# Side-chain swaps in a minibinder against a helix-turn-helix regulator

A tryptophan at the very end of the target chain marked one edge of this binding site. From there the site ran along a helix bearing serines, hydrophobic residues and acids to an acidic loop with a proline and another tryptophan. The target was a helix-turn-helix transcriptional regulator, or possibly one domain of it.

Target sequence: MLTDTISEPESVSADEVFAEYEAALLAVIDAEGVDAVADATGLSPERVADIESGDGDPVTVSEAADLLALTDDWPDAETVRLELQDHVMLQMSSAVVDVDALADGIDAALDPKEVQQKIEGRQPMTLREYAEIHHYLAVENPW

Starting binder, 63 residues: MSKKDLEWKIERFIKKTEFVAEVFGAKASQEMSEEEKKKFREGLSMALNLLLARLEEIKEGLQ

Structure prediction before any mutation:
Amino acid sequence: MLTDTISEPESVSADEVFAEYEAALLAVIDAEGVDAVADATGLSPERVADIESGDGDPVTVSEAADLLALTDDWPDAETVRLELQDHVMLQMSSAVVDVDALADGIDAALDPKEVQQKIEGRQPMTLREYAEIHHYLAVENPW
Amino acid sequence: MSKKDLEWKIERFIKKTEFVAEVFGAKASQEMSEEEKKKFREGLSMALNLLLARLEEIKEGLQ
């Protein structure tokens, strides 16, 4: 799964965590092709191309889930989204890290209420924000 | 839901349960302040509620 692509996320930077996530998405787009990905996910071909090139709006966790679901590693996009959310929730629980600590510790300029809403899925979370959270939690609880 | 998808979800549930058991078991063997004990109980409760929700989803897929 996406969170398992990095064996020791505490040993790298948040930028490197994001780069590994991005590489996983690019591998899907390279394997399937922009038009096939757009058809399968419902994203426009322009949005898929923007994700591939790093242009446009930051890629969201929801968009990343749609792309990863095209692989045999995952049953569907909803399952990817739940697994990514579960990973954050379990790491917060085990590391005894609350949203105040996350908001203060990540480089995303989010207040605790925004962090909570994004983790709960009530606001969109960018893949970069997720990478920041994953890295921070790995540093606090290296498992 | 296909049997393959259900088996995948069951395997993920097992892995998450193993993580919770390992991490919280290790923490339970450590000395904790009263504040740390409170946070431990809150964290464990949250983790168990998440596992129960995922188990309920697996059960629904067996229909």

All structures and binding outcomes here were computed, and none came from an assay.

The binder's first helix spanned the site from target Pro75 to Trp143, while its second helix met target Leu82, Asp86, Met89, Leu90 and Val96. A script chose the swaps, making each candidate from the best design so far.

## 1. Tryptophan 8 to phenylalanine, lysine 9 to arginine

Put simply, these first-helix swaps made the binder stick more tightly in the prediction. Binder Phe8 still lay against target Trp74, Pro75 and Thr79, but gave up tryptophan's contact with Glu83 and its hydrogen bond to the Asp73 backbone. Binder Arg9 hydrogen-bonded to target Thr79, which lysine had only grazed. Both swaps were carried forward, though this comparison could not divide the credit.

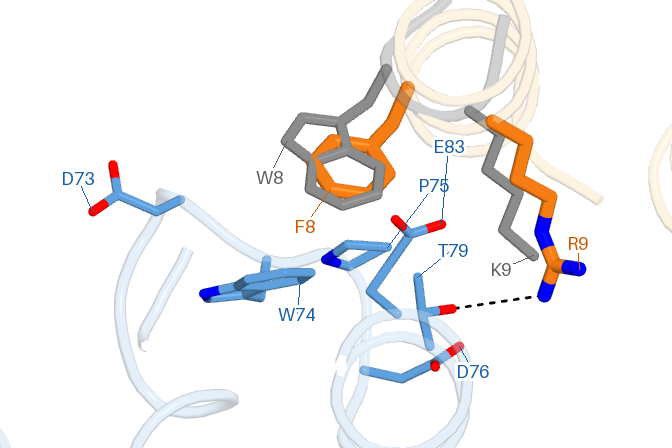
Tryptophan 8 to phenylalanine and lysine 9 to arginine, with old side chains gray, new ones orange, and target residues including Trp74, Pro75 and Thr79 blue. Dashes in these pictures mark polar contacts in a single prediction; the text counts only contacts that most of the models share.

## 2. Arginine 9 to threonine, lysine 16 to arginine

For this candidate, predicted affinity fell sharply relative to the best design so far, and no reliable binding pose emerged. Binder Arg9 had bonded to target Thr79, while binder Lys16 had formed salt bridges with target Glu83 and Asp86. Threonine may have been too short, or arginine the wrong shape to sit between the acids.

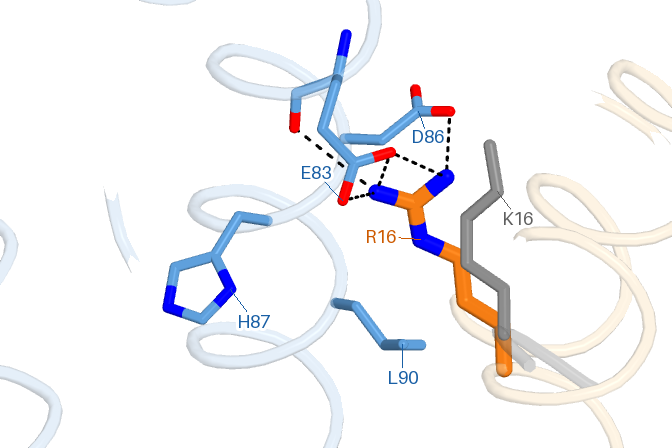
Lysine 16 to arginine, beside target Glu83, Asp86, His87 and Leu90.

## 3. Phenylalanine 8 to tryptophan, serine 45 to glutamine

Here's what these swaps did: they left predicted affinity about unchanged. Binder Trp8 reached target Met1 and Glu83 but let go of Trp74, apparently an even trade. Position 45, on the binder's second helix, made no lasting contact with either side chain. Neither swap was kept.

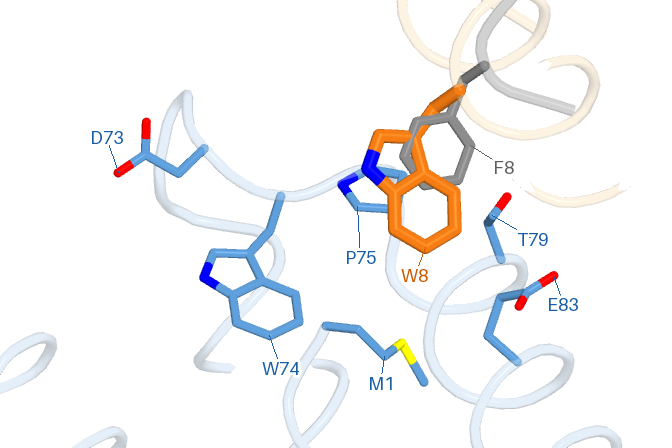
Phenylalanine 8 to tryptophan, near target Met1, Trp74, Pro75, Thr79 and Glu83.

## 4. Phenylalanine 8 to isoleucine, alanine 26 to leucine

This candidate was expected to bind about as well as the best design so far, and was not adopted. Binder Ile8 held on to target Pro75 but lost Trp74 and Thr79. At the helix's other end, binder Leu26 rested on target Trp143, as alanine had. A loss at one position could have hidden a gain at the other.

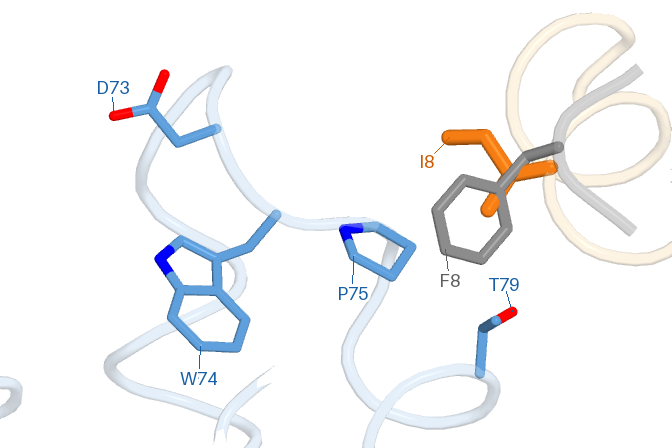
Phenylalanine 8 to isoleucine, with target Asp73, Trp74, Pro75 and Thr79.

## 5. Glutamate 18 to isoleucine

Put simply, this swap made the modelled binder stick far less tightly, with no dependable placement on the target. Binder Glu18, in the first helix, had no stable target contact, so the contacts did not explain the result. Replacing a charge with a hydrophobic, beta-branched side chain may have disturbed the binder's own structure.

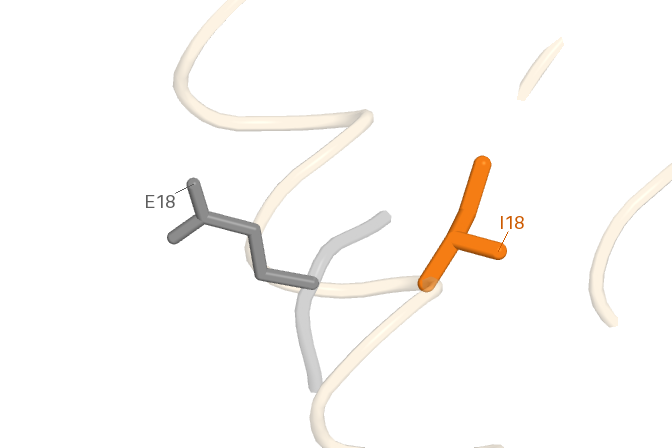
Glutamate 18 to isoleucine, laid onto the earlier design's pose, with no target residue close enough to draw.

## 6. Valine 23 to asparagine, leucine 50 to methionine

For this pair, computed affinity fell below that of the best design so far. Binder Asn23 kept valine's contact with target Trp143 and added a hydrogen bond to it. On the second helix, binder Met50 retained target Asp86 and Leu90 but lost Met89. Either that lost packing or the cost of partly burying a polar amide could have been responsible.

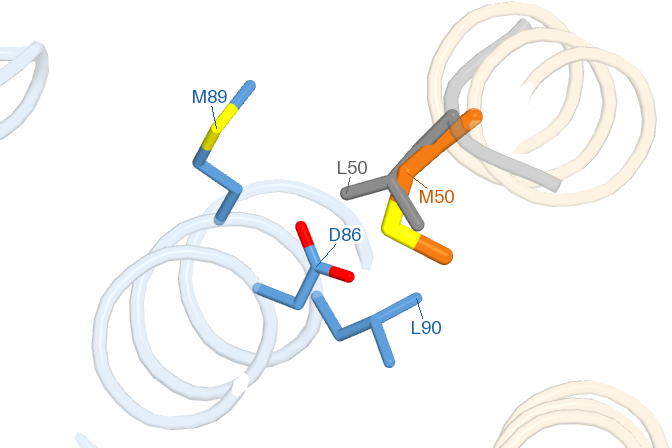
Leucine 50 to methionine, against target Asp86, Met89 and Leu90.

## 7. Valine 23 to phenylalanine

Here's what phenylalanine did at this position: it lowered predicted affinity. The ring touched target Ser94 as well as Trp143, but hydrogen bonds vanished between binder Lys27 and the target Ser94 backbone, and between binder Arg9 and target Thr79. The extra bulk plausibly nudged the first helix out of position.

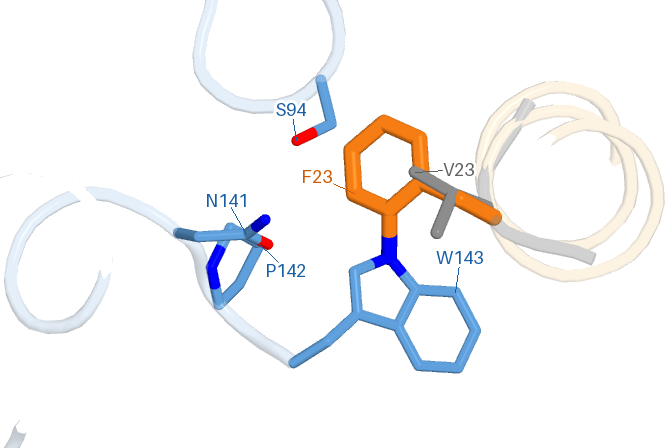
Valine 23 to phenylalanine, near target Ser94, Asn141, Pro142 and Trp143.

## 8. Arginine 12 to threonine, lysine 39 to tyrosine

This candidate was expected to bind much less tightly than the best design so far, and its pose was uncertain. Binder Arg12 had lain against target Glu83 and paired with its charge, while Lys39, on the binder's second helix, had touched target Val96. A short threonine may have left Glu83 uncovered, but the tyrosine could equally have been at fault.

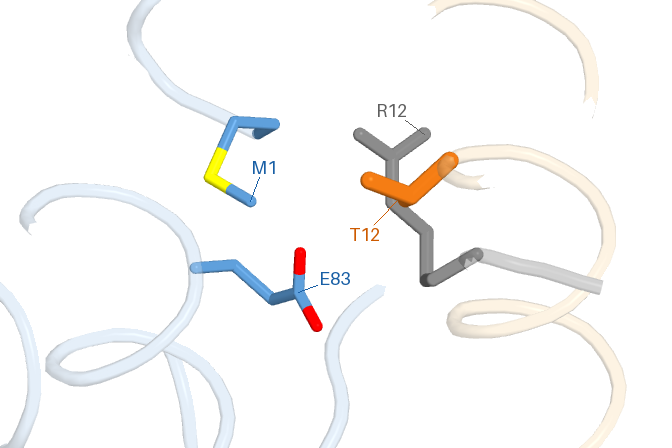
Arginine 12 to threonine, with target Met1 and Glu83.

## 9. Phenylalanine 8 to tryptophan

Put simply, restoring tryptophan alone left the binder predicted to stick about as before, so Phe8 stayed. The larger ring again exchanged target Trp74 for Met1 and Glu83. Because the two aromatics performed alike, the gain in candidate 1 probably came mainly from binder Arg9.

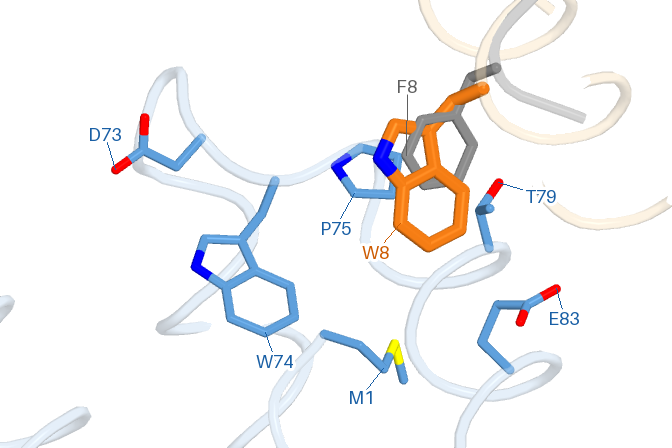
Phenylalanine 8 to tryptophan, among target Met1, Trp74, Pro75, Thr79 and Glu83.

## 10. Glutamate 57 to aspartate

For the aspartate variant, predicted affinity rose, and it became the best design so far. The swap shortened a second-helix side chain by one carbon while keeping its charge. Both versions only brushed target Leu82, so the contacts offered no explanation for the gain.

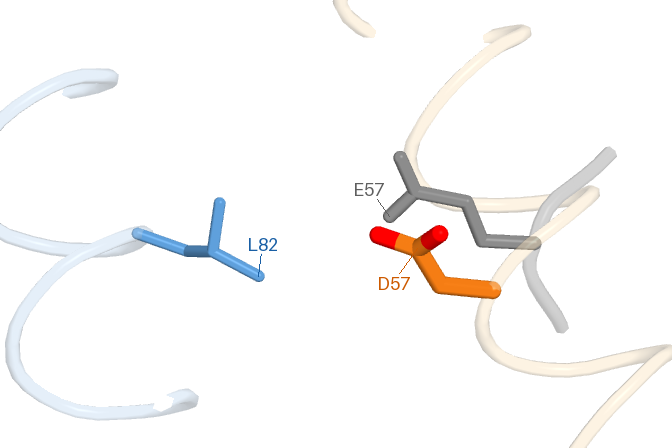
Glutamate 57 to aspartate, beside target Leu82.

## 11. Phenylalanine 19 to tryptophan, phenylalanine 24 to arginine

Here's what these first-helix swaps did: they cut computed affinity steeply. Binder Trp19 kept target Ser94 but traded Leu90 for Trp143. Binder Arg24 made no lasting contact, where phenylalanine had skimmed target Ser93. The larger ring may have fitted poorly, or the new charge may have upset the binder's own packing.

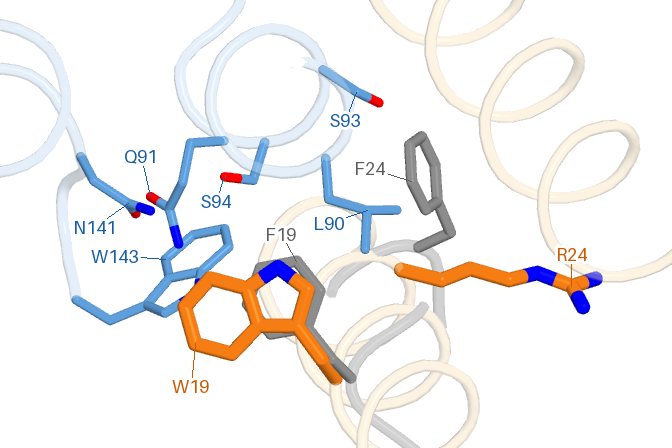
Phenylalanine 19 to tryptophan and phenylalanine 24 to arginine, near target Leu90, Ser93, Ser94 and Trp143.

## 12. Glutamate 22 to alanine

The alanine variant was expected to bind less tightly than the best design so far. Binder Glu22, on the first helix, had made only a glancing contact with target Trp143, and alanine lost it. So small a change hardly explained the drop, although the missing charge may have mattered.

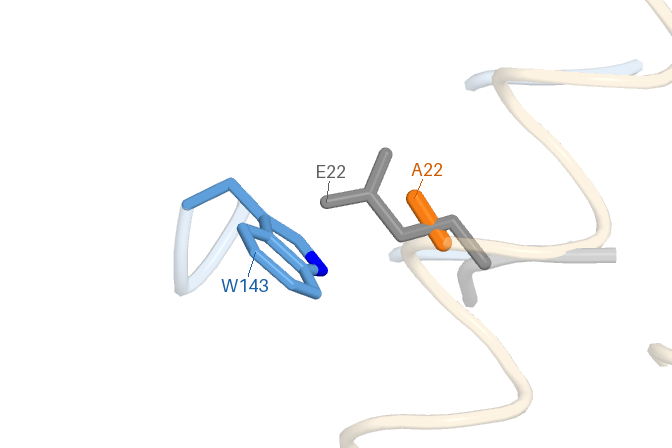
Glutamate 22 to alanine, next to target Trp143.

## 13. Phenylalanine 24 to serine

Put simply, serine loosened the binder's predicted grip. The light touch on target Ser93 disappeared, as did the hydrogen bond from binder Lys27 to the target Ser94 backbone. This suggested that the phenylalanine helped hold this end of the helix in place, despite making little direct contact.

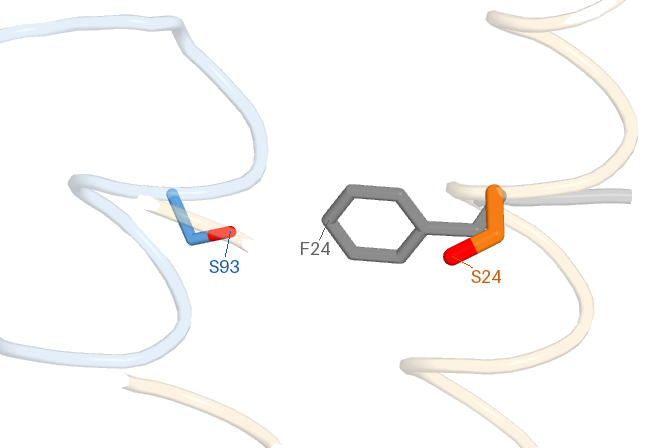
Phenylalanine 24 to serine, beside target Ser93.

## 14. Lysine 27 to serine

For this variant, modelled affinity dropped relative to the best design so far. Binder Ser27 touched target Trp143 but did not reproduce lysine's hydrogen bond to the target Ser94 backbone. Serine can donate such a bond, but was probably too short to do so from this spot on the first helix.

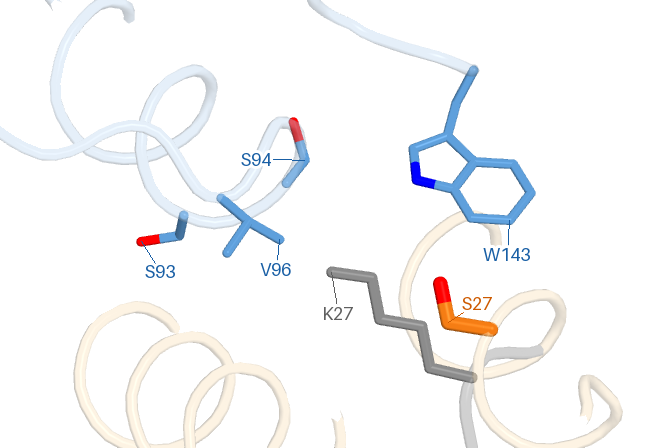
Lysine 27 to serine, with target Ser93, Ser94, Val96 and Trp143.

## 15. Phenylalanine 8 to isoleucine

Here's what isoleucine did on its own: it lowered predicted affinity. In the best design so far, binder Phe8 covered target Pro75 and Thr79, whereas isoleucine met Trp74 and Pro75. A flat ring seemed better at spanning the target's loop and helix. Binder Leu26 may have offset this cost in candidate 4, though that design also differed at position 57.

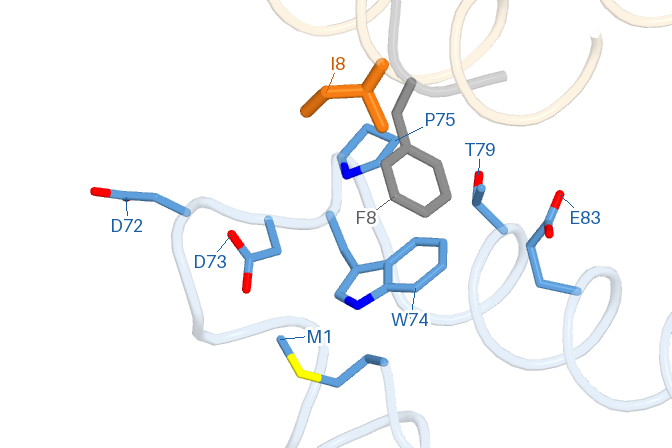
Phenylalanine 8 to isoleucine, near target Trp74, Pro75, Thr79 and Glu83.

## 16. Valine 23 to tyrosine

The tyrosine variant was expected to bind far less tightly than the best design so far. Like valine, binder Tyr23 lay against target Ser94 and Trp143. It also hydrogen-bonded to the Ser94 backbone, while binder Lys27 lost its own bond there. As with phenylalanine, a large ring appeared to crowd a space suited to valine.

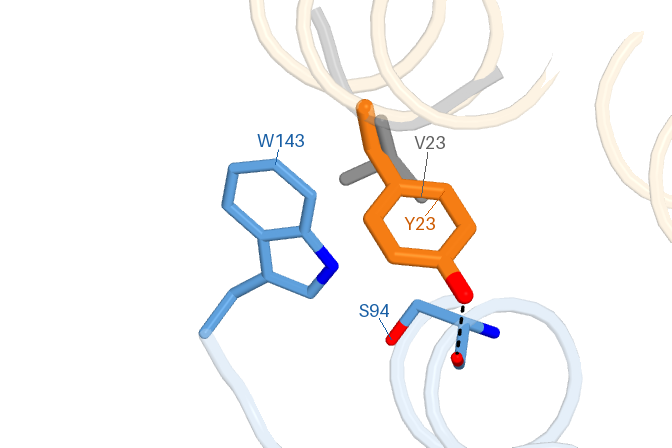
Valine 23 to tyrosine, with target Ser94 and Trp143.

## 17. Aspartate 5 to valine, arginine 12 to lysine

Put simply, these first-helix swaps tightened predicted binding, and both were carried forward. Binder Asp5 had hydrogen-bonded to the backbone of target Asp76, but also put two negative charges close together. Valine gave up the bond and kept the packing against target Pro75 and Asp76. Binder Lys12 still touched target Glu83, without arginine's salt bridge, and binder Phe19 lost target Leu90. Relief of charge repulsion was a plausible cause, but neither swap was tried alone.

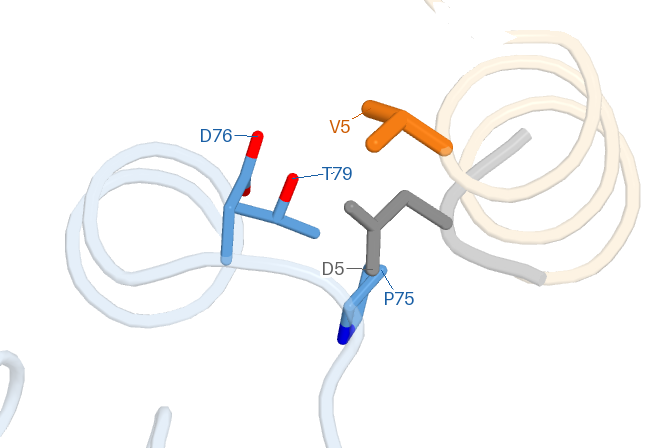
Aspartate 5 to valine, near target Pro75, Asp76 and Thr79.

## 18. Arginine 9 to lysine, lysine 27 to leucine

For this candidate, predicted affinity fell against the best design so far. Binder Arg9 had formed a salt bridge with target Asp76 and a hydrogen bond with Thr79, whereas lysine merely grazed target Thr79 and Leu82. Binder Leu27 had no side-chain donor for the target Ser94 backbone. Polar contacts thus went at both ends of the helix, and either loss could have contributed.

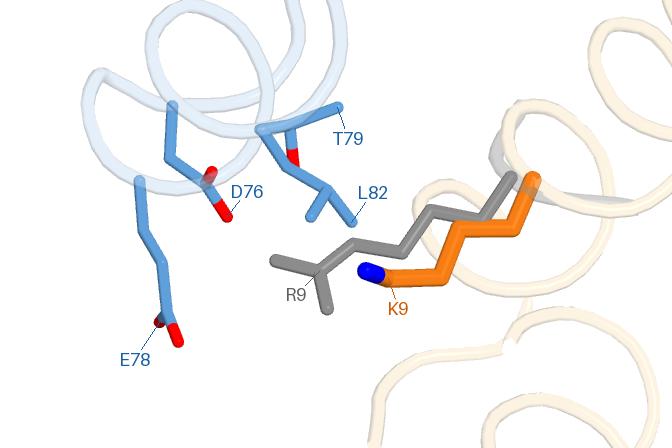
Arginine 9 to lysine, beside target Asp76, Glu78, Thr79 and Leu82.

## The resulting design and what this target wants

The best design overall was candidate 17, which was predicted to bind far better than the start. It carried aspartate 5 to valine, tryptophan 8 to phenylalanine, lysine 9 to arginine, arginine 12 to lysine and glutamate 57 to aspartate.

Final binder: MSKKVLEFRIEKFIKKTEFVAEVFGAKASQEMSEEEKKKFREGLSMALNLLLARLEDIKEGLQ

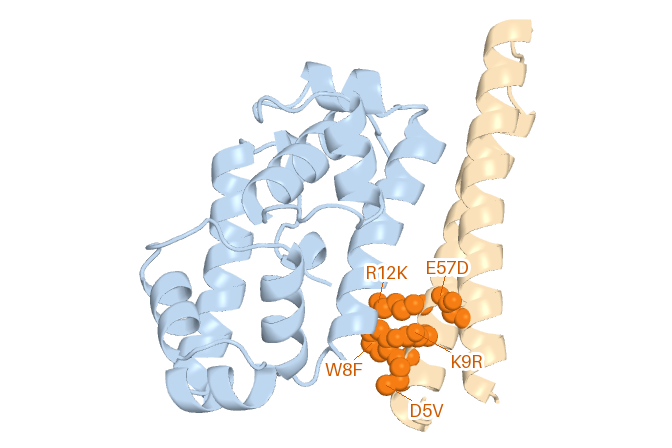
The whole final complex, with the target pale blue, the binder pale orange and side chains that differ from the start as orange spheres.

At the target's acidic loop, the predictions favored an aromatic ring at binder position 8, over target Pro75 and Thr79, and arginine at position 9, reaching target Asp76 and Thr79. They also favored an uncharged valine at position 5, at least when paired with lysine at 12.

Across the middle, the favored design placed long, positive side chains at binder positions 12, 16 and 54 against target Glu83 and Asp86, with binder Leu50 on target Met89 and Leu90. Binder Phe19 and Lys39 met target Ser94 and Val96, respectively. None of these positions was changed alone, so their individual needs remained less certain.

Near target Ser94 and Trp143, the predictions favored a compact, hydrophobic valine at binder position 23, phenylalanine at 24 and lysine at 27. Every candidate that lost that lysine's hydrogen bond to the target backbone was predicted to bind more weakly.

The swaps to avoid, by these predictions, were large rings at binder position 23, serine at 24 or 27, and nonpolar replacements for binder Glu18 and Glu22, which mattered despite having little or no contact with the target.